A surface that mixes charged side chains with exposed nonpolar ones poses a double problem: a binder must cover the nonpolar groups while compensating any charge it takes out of water. The bacterial EndoU nuclease domain-containing protein from Mobiluncus mulieris presents such a surface.

Target sequence: MGGMDEPSRYWWLTGFPSWNPDGSLPMPVLTEEILRAICFGRTDPVTKRVSGGHVWGAIPNGRGKKKHSEFPADWTPETVRDAFYHLIQDRPVIKKNRLEFTGVYLGVEITIECFFVASATETEQVHMFPVRGRGVRLWRNGKEVKVSQKRRK

Starting minibinder, 86 residues: MYTYEDGKELVEEYLRKGGRFSDLGDPDLDESDPEAVEEFANAAAIFANARDDIPDAKAAYESLNDRQKELVYKLFPDEVDDAFDF

Co-folded model of the target and the binder:
Amino acid sequence: MGGMDEPSRYWWLTGFPSWNPDGSLPMPVLTEEILRAICFGRTDPVTKRVSGGHVWGAIPNGRGKKKHSEFPADWTPETVRDAFYHLIQDRPVIKKNRLEFTGVYLGVEITIECFFVASATETEQVHMFPVRGRGVRLWRNGKEVKVSQKRRK
Amino acid sequence: MYTYEDGKELVEEYLRKGGRFSDLGDPDLDESDPEAVEEFANAAAIFANARDDIPDAKAAYESLNDRQKELVYKLFPDEVDDAFDF
């Protein structure tokens, strides 16, 4: 009951994922700020690096990153939001500091990480990025790499 | 597992190498302040425990305030950069 006895009291997003007894999941909140960070990026004030920014072309050529992935070129922030709410309907993998959702939306394999930790900004609590799929673009050290078109089918 | 004492050793190493708390984005901080030492030792230990797993490192770093992030980035620059490359 010492020092970190109140981590749940610092979890500002009431209703952030815990499975209900009936197997349903409370709806996580995807704020405009979080969506903007996923789509167009957030700059870390200390490192000056951009995290997120997964809409096509938001970080040109994945500049300055060892790895970077982009949603298909025709995905808008609304498409990303729809994917988020679609994929959180499935059961996550529960980790000590986060929930992990993985799944496919419109042919794109996506990972969503919902962290339980309090942060300086809410944009760090939800990370979402494409892994592979139709139209996904991957960058390694500023060079585009091939994306497998076959995942399971 | 990194303890508070391990975190203190990391802070002491930063200082021994010529680092100063005033260089961490808050010019009023002083190395003789035991509360500042405790804050930075805890921040260092938090990240050191998390750095081997990318999502854990993300969570740990984002739990820190800016001056704590400054120290952690000076101690573990490659691990911080790797955590946010994707």
């Amino acid at each position: 009951m010492g020092g970190m006895d109140e981590p749940s009291r610092y979890w500002w997003l009431t209703g952030f994922p815990s499975w209900n007894p009936d197997g349903s999941l409370p709806m996580p909140v995807l704020t405009e700020e979080i969506l903007r960070a996923i789509c167009f990026g957030r700059t870390d004030p200390v490192t000056k690096r951009v995290s997120g920014g997964h809409v096509w072309g938001a970080i040109p050529n994945g500049r300055g990153k060892k790895k970077h992935s982009e949603f298909p070129a025709d995905w808008t922030p609304e498409t990303v939001r729809d994917a988020f709410y679609h994929l959180i309907q499935d059961r996550p993998v529960i980790k000590k500091n986060r929930l992990e959702f993985t799944g496919v939306y419109l042919g794109v394999e996506i990972t969503i990480e919902c962290f339980f930790v309090a942060s300086a900004t809410e944009t760090e609590q939800v990370h979402m990025f494409p892994v592979r799929g139709r139209g996904v673009r991957l960058w390694r050290n500023g060079k585009e790499v091939k994306v497998s078109q076959k995942r399971r089918k | 597992m990194y303890t508070y004492e391990d975190g203190k050793e990391l802070v002491e190493e930063y200082l021994r190498k010529g680092g100063r708390f005033s260089d961490l984005g808050d010019p009023d901080l002083d190395e003789s302040d035991p509360e500042a030492v405790e804050e930075f030792a805890n921040a260092a230990a938090i990240f050191a425990n998390a750095r081997d797993d990318i999502p854990d490192a993300k969570a740990a770093y984002e739990s820190l305030n800016d001056r704590q992030k400054e120290l952690v980035y000076k101690l573990f620059p490659d691990e911080v950069d790797d955590a946010f490359d994707f």

All structures and outcomes here are model predictions, untested by experiment.

## Candidate 1: The C-terminus

The predicted effect of Phe86→Asp is that binding gets weaker than in the starting design. An aromatic ring gives way to a small acid, but neither version can be placed reliably on the target, so contacts cannot explain the result. The start remains the current lead.

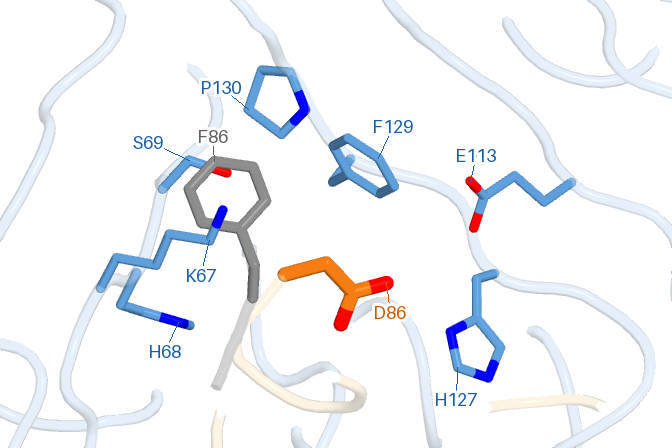
Phe86→Asp, with the old side chain gray, the new one orange, and target residues including Lys67 and Phe129 blue. Here and below, any dashes link polar atoms that lie close in one sampled model; the discussion ignores those that don't recur across predictions.

## Candidate 2: Proline in helix 4

With Asp66→Pro, predicted affinity goes up. The binder now adopts a defined pose, in which the proline only grazes target Val46. So slight a contact suggests that backbone restraint may matter more than packing in this setting. This becomes the current lead.

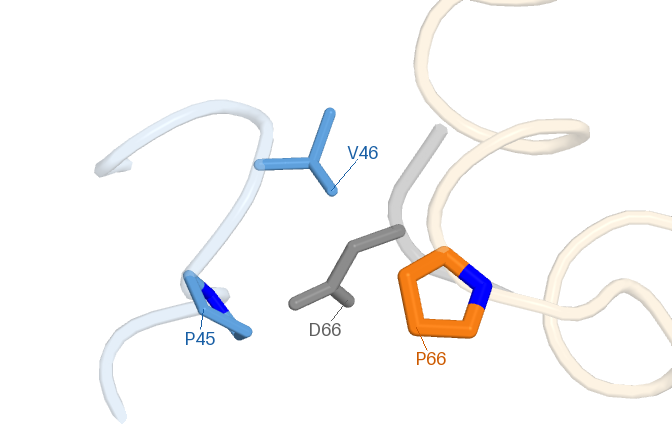
Asp66→Pro beside target Pro45 and Val46.

## Candidate 3: Positions 62 and 86

If the binder takes on Glu62→Leu + Phe86→Tyr, its engagement is expected to be greatly enhanced. In helix 3, Glu62 lies close to the target acids Asp44 and Glu124. Leucine presumably relieves that repulsion, and it packs against target Phe115 and Glu124, with a backbone hydrogen bond to Ser119.

At the terminus, tyrosine still rests on target Lys67, adds Phe129, and trades backbone hydrogen bonds with Gly52 and Lys65 for one with His54. Binder Asp78 also gains a salt bridge to target Lys66. The substitutions share the credit, and both are carried forward.

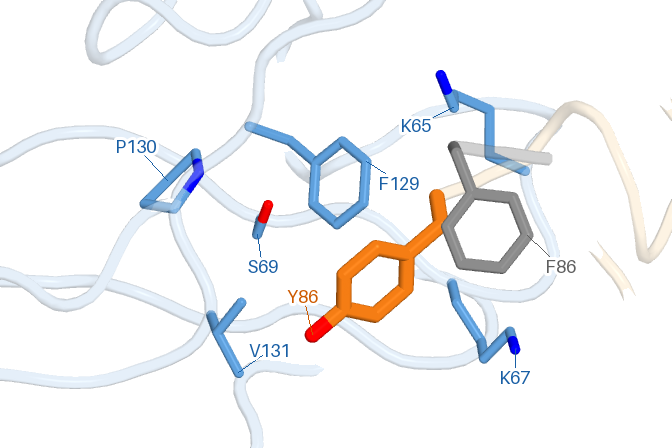
Phe86→Tyr among target Lys65, Lys67 and Phe129.

## Candidate 4: Positions 61, 63 and 80

Given Tyr61→Asn + Ser63→Leu + Val80→Tyr, the model expects greatly diminished binding. In the current lead, Tyr61 packs against and hydrogen-bonds to target Asp44, Ser63 makes a backbone hydrogen bond with target Ser119, and Val80 brushes target Thr47. The candidate has no dependable pose, and the blame cannot be apportioned.

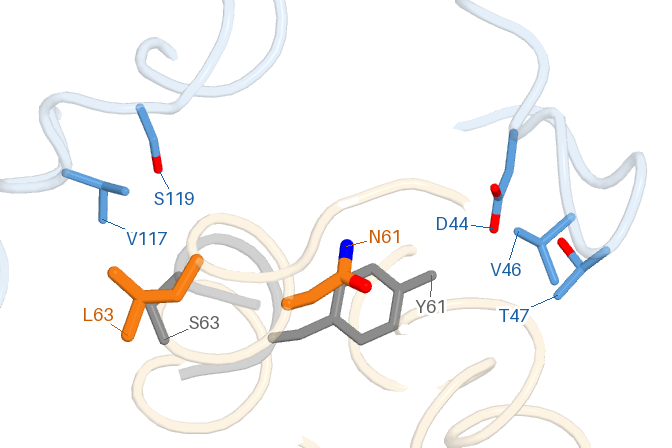
Tyr61→Asn + Ser63→Leu near target Asp44 and Ser119.

## Candidate 5: Two smaller residues

Once Pro55→Gly + Glu70→Ala is introduced, the modelled interaction weakens. Pro55 in helix 3 rests against target Arg98 and Glu113, and Glu70 in helix 4 against target Val46. Both replacements make only glancing contact, so lost packing is a possible cause.

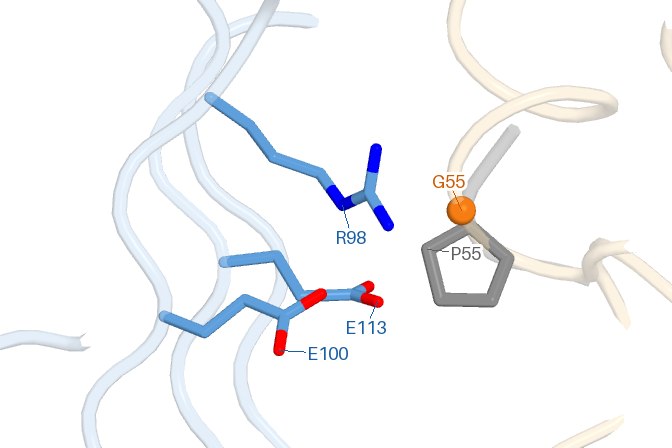
Pro55→Gly beside target Arg98, Glu100 and Glu113.

## Candidate 6: Redistributing charge

Per the model, binding after Ser63→Arg + Tyr73→Glu + Asp81→Leu moves sharply downward. Glu73 gains a salt bridge to target Arg49, but Leu81 cannot keep the one aspartate makes there. Arg63 lies against target Val117 without the bond to Ser119, and binder Tyr61 leaves target Asp44. A new ion pair apparently cannot repay these losses.

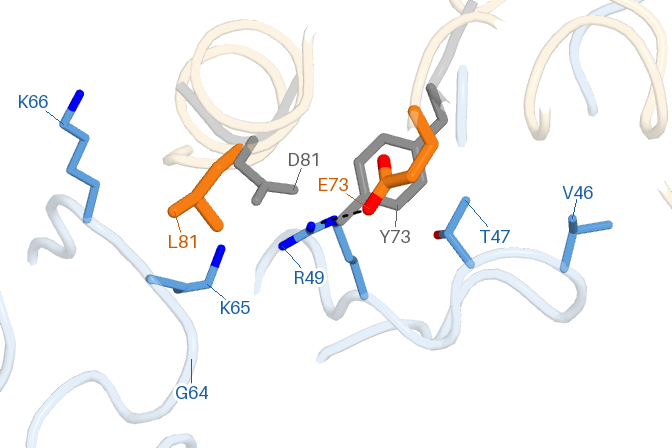
Tyr73→Glu + Asp81→Leu near target Thr47, Arg49 and Lys66.

## Candidate 7: Position 70 alone

The predicted effect of Glu70→Ala alone is that binding gets much weaker. Alanine scarcely reaches target Val46, and the distant binder residues Asp53 and Asp56 lose their salt bridges to target Arg98, suggesting a shifted pose. The contacts do not explain why the penalty is milder alongside Pro55→Gly.

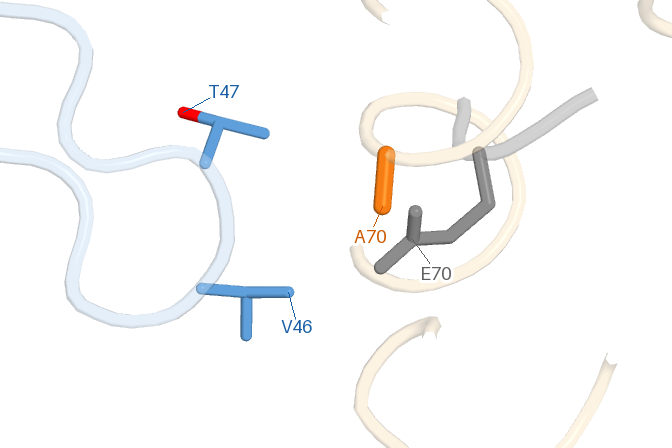
Glu70→Ala beside target Val46 and Thr47.

## Candidate 8: Serine in helix 5

With Val80→Ser, predicted affinity is far down. Valine only brushes target Thr47, and serine has no lasting contact, yet binder Tyr61 and Ser63 lose their bonds to target Asp44 and Ser119. Valine may therefore act indirectly, by supporting the arrangement of the helices.

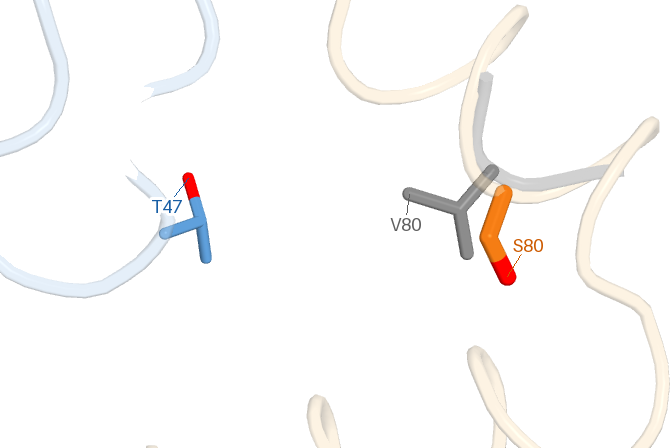
Val80→Ser near target Thr47.

## Candidate 9: Positions 61 and 81

If the binder takes on Tyr61→Arg + Asp81→Tyr, engagement is expected to be severely impaired. Arginine might seem a natural partner for target Asp44, but the candidate gives up both the ring packed there and the acid paired with target Arg49. No reliable pose emerges to show which matters more.

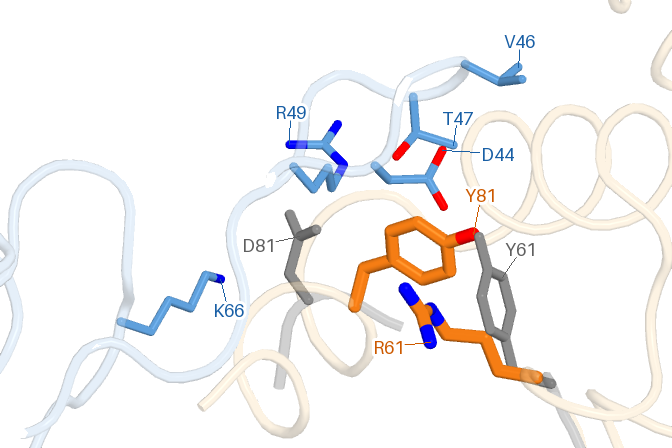
Tyr61→Arg + Asp81→Tyr near target Asp44 and Arg49.

## Candidate 10: A ring in the tail

Given Asp85→Tyr, the model expects much poorer binding. Aspartate forms a salt bridge with target Arg49 and a hydrogen bond to the backbone of Lys66. Tyrosine instead bonds to target Thr47 and spreads over Arg49, Val50, Ser51 and Lys65. Broader packing appears a poor substitute for charge in this basic patch.

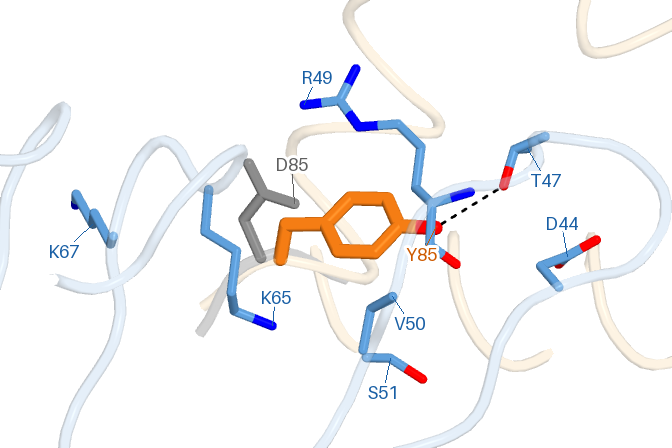
Asp85→Tyr among target Thr47, Arg49 and Lys65.

## Candidate 11: Positions 53, 59 and 85

Once Asp53→Leu + Ala59→Leu + Asp85→Gln is introduced, the computed interaction weakens greatly. Leu59 keeps contact with target Phe115 and adds Asn97, but removing the acids costs salt bridges to target Arg98 and Arg49. This again suggests that charge pairing matters, although no single substitution is isolated.

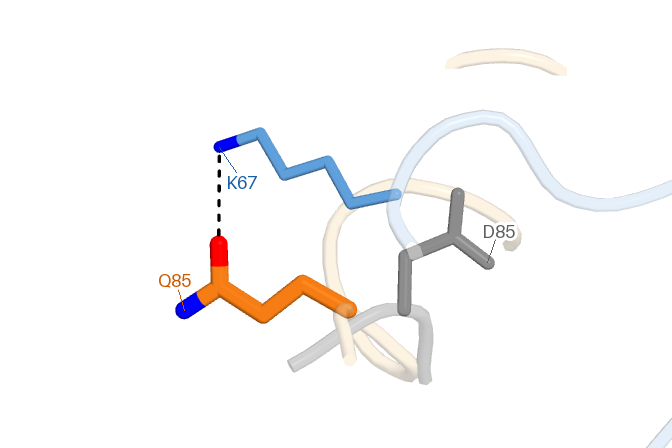
Asp85→Gln near target Lys67, with the old binder laid onto the new pose.

## Candidate 12: An amide at position 73

Per the model, binding after Tyr73→Gln falls far below the current lead's. Both side chains pack against target Thr47, while the binder's tail rearranges around target Lys65, Lys66 and Lys67. These contacts offer no clear reason for so large a drop.

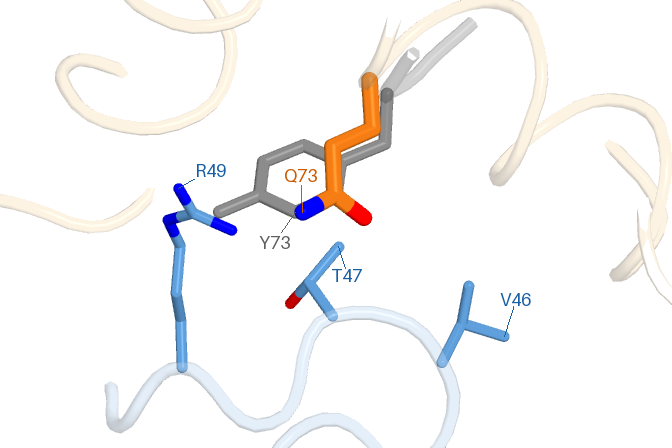
Tyr73→Gln beside target Val46, Thr47 and Arg49.

## Candidate 13: Positions 55 and 69

The expected effect of Pro55→Gln + Lys69→Phe is that binding gets far weaker. The proline that rests on target Arg98 and Glu113 is replaced together with the lysine lying against target Val46. Without a trustworthy pose, the cause remains unresolved.

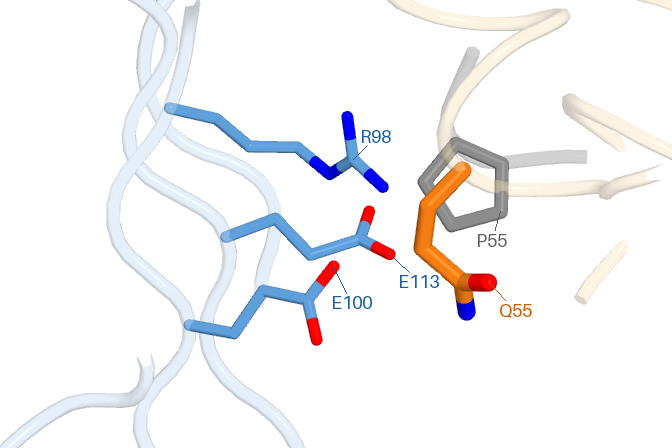
Pro55→Gln near target Arg98 and Glu113.

## Candidate 14: Branching at position 73

With Tyr73→Ile, predicted affinity drops steeply. Isoleucine packs against target Thr47 and Arg49, but binder Tyr61 and Ser63 lose their bonds to target Asp44 and Ser119. Since polar and aliphatic replacements both fare badly, tyrosine's particular shape may help seat the binder.

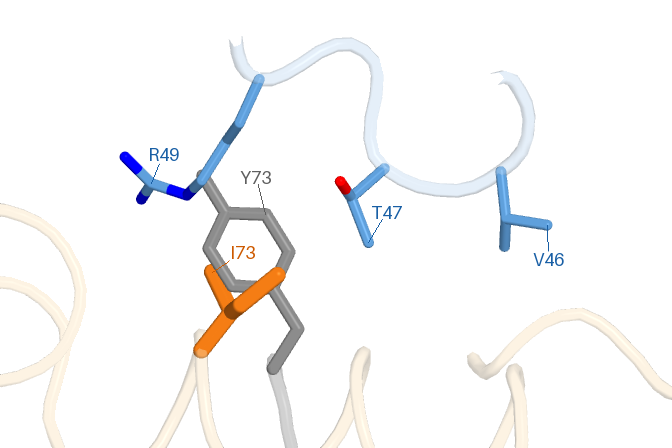
Tyr73→Ile beside target Val46, Thr47 and Arg49.

## Candidate 15: Positions 61, 63 and 73

If the binder takes on Tyr61→Asn + Ser63→Trp + Tyr73→His, engagement is predicted to suffer greatly. The tyrosines facing target Asp44 and Thr47 both give way to smaller residues, while the position bonded to target Ser119 becomes bulky. Lost packing or crowding could be responsible, but the pose is too uncertain to tell.

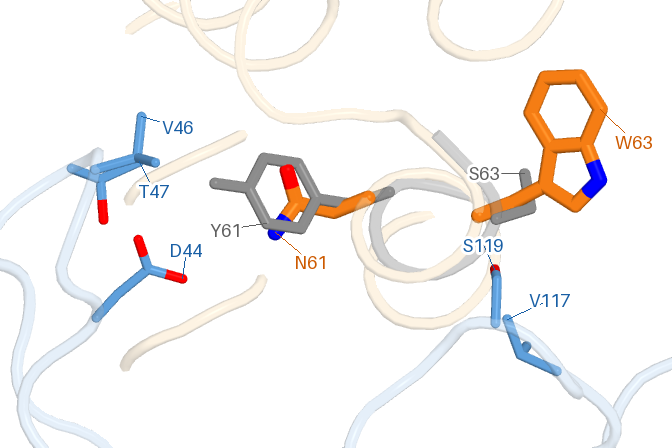
Tyr61→Asn + Ser63→Trp near target Asp44, Val117 and Ser119.

## Candidate 16: Positions 55 and 56

Given Pro55→Gly + Asp56→Ser, the model expects essentially unaltered binding. Proline's packing and aspartate's salt bridge to target Arg98 both fade to light contact, so these interactions seem dispensable, at least when changed together. The current lead stays.

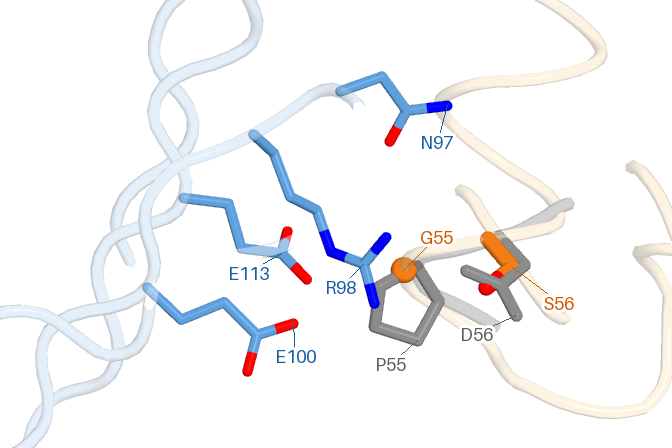
Pro55→Gly + Asp56→Ser near target Asn97, Arg98 and Glu113.

## Candidate 17: Positions 66, 70 and 82

Once Pro66→Asp + Glu70→Ala + Asp82→Trp is introduced, the predicted interaction strengthens. In helix 5, Trp82 exchanges a salt bridge with target Lys66 for packing against Lys66 and Lys67 and a backbone hydrogen bond to Lys67. Lysine's long hydrocarbon stem plausibly suits the broad indole ring.

The restored Asp66 packs against target Val46, which Ala70 hardly reaches. Proline is favored in Candidate 2 and alanine penalized in Candidate 7, so either their effects depend on context or tryptophan outweighs them. All three substitutions enter the current lead.

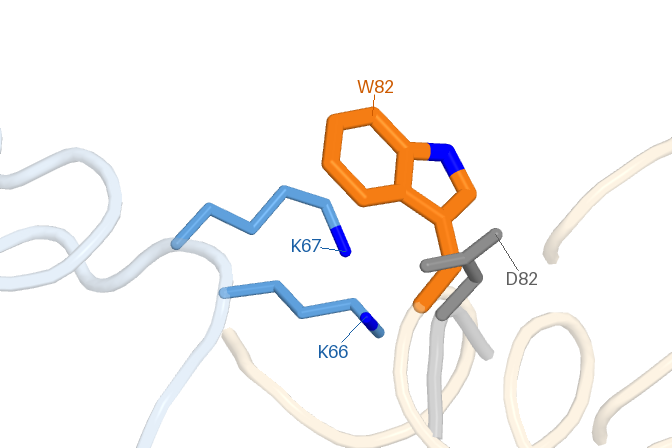
Asp82→Trp beside target Lys66 and Lys67.

## Candidate 18: Position 69 alone

Per the model, binding after Lys69→Ile moves steeply downward. Both residues pack against target Val46, but only lysine forms a salt bridge with target Glu124. Losing that pair is a plausible cause, although binder Trp82 and Asp85 also lose backbone hydrogen bonds to target Lys67.

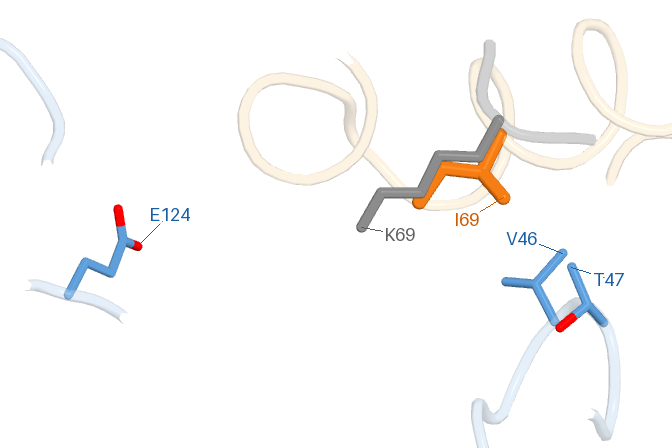
Lys69→Ile near target Val46 and Glu124.

## Candidate 19: Along helix 3

The computed effect of Asp56→Asn + Tyr61→Phe + Ser63→Glu is that binding gets weaker. Asn56 holds target Arg98 by a hydrogen bond in place of a salt bridge. Phe61, lacking the hydroxyl, moves from target Asp44 to Thr47, and Glu63 meets target Val117 without the bond to Ser119. Any of these polar losses may contribute.

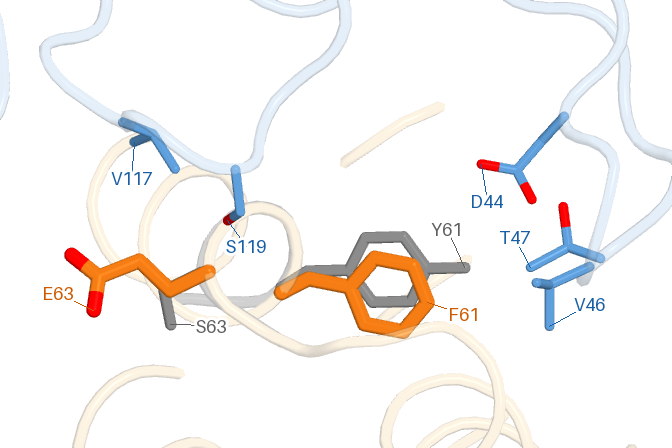
Tyr61→Phe + Ser63→Glu near target Asp44, Thr47, Val117 and Ser119.

## What the target asks of a binder

Candidate 17 is the best overall, with predicted binding far above the start, from which it differs by Glu62→Leu + Glu70→Ala + Asp82→Trp + Phe86→Tyr.

Final sequence: MYTYEDGKELVEEYLRKGGRFSDLGDPDLDESDPEAVEEFANAAAIFANARDDIPDAKAAYLSLNDRQKALVYKLFPDEVDWAFDY

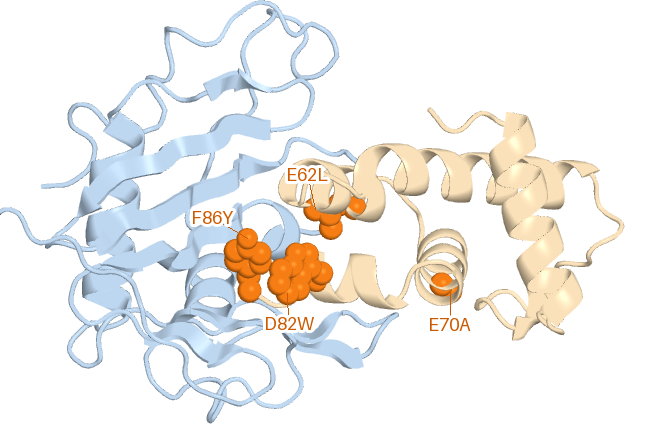
The final complex, with the target pale blue, the binder pale orange, and side chains that differ from the start as orange spheres.

The predictions favor nonpolar Leu62 against target Phe115 and Glu124, and aromatic residues near the C-terminus: Trp82 on target Lys66 and Lys67, and Tyr86 on target His54 and Phe129. Each is supported only in combination with other substitutions. They also favor keeping Tyr61 at target Asp44, Tyr73 at target Thr47, a small Ser63 by target Ser119, and Val80 despite its scant contact.

Charges are best matched locally. Binder Asp78 pairs with target Lys66, Asp81 and Asp85 with target Arg49, and Asp53 and the more tolerant Asp56 with target Arg98. Binder Lys58 and Lys69 answer target Glu113 and Glu124. The predictions argue against an acid at binder position 62, against replacing the tyrosines at 61 and 73, and against trading the charges at 69 and 85 for packing.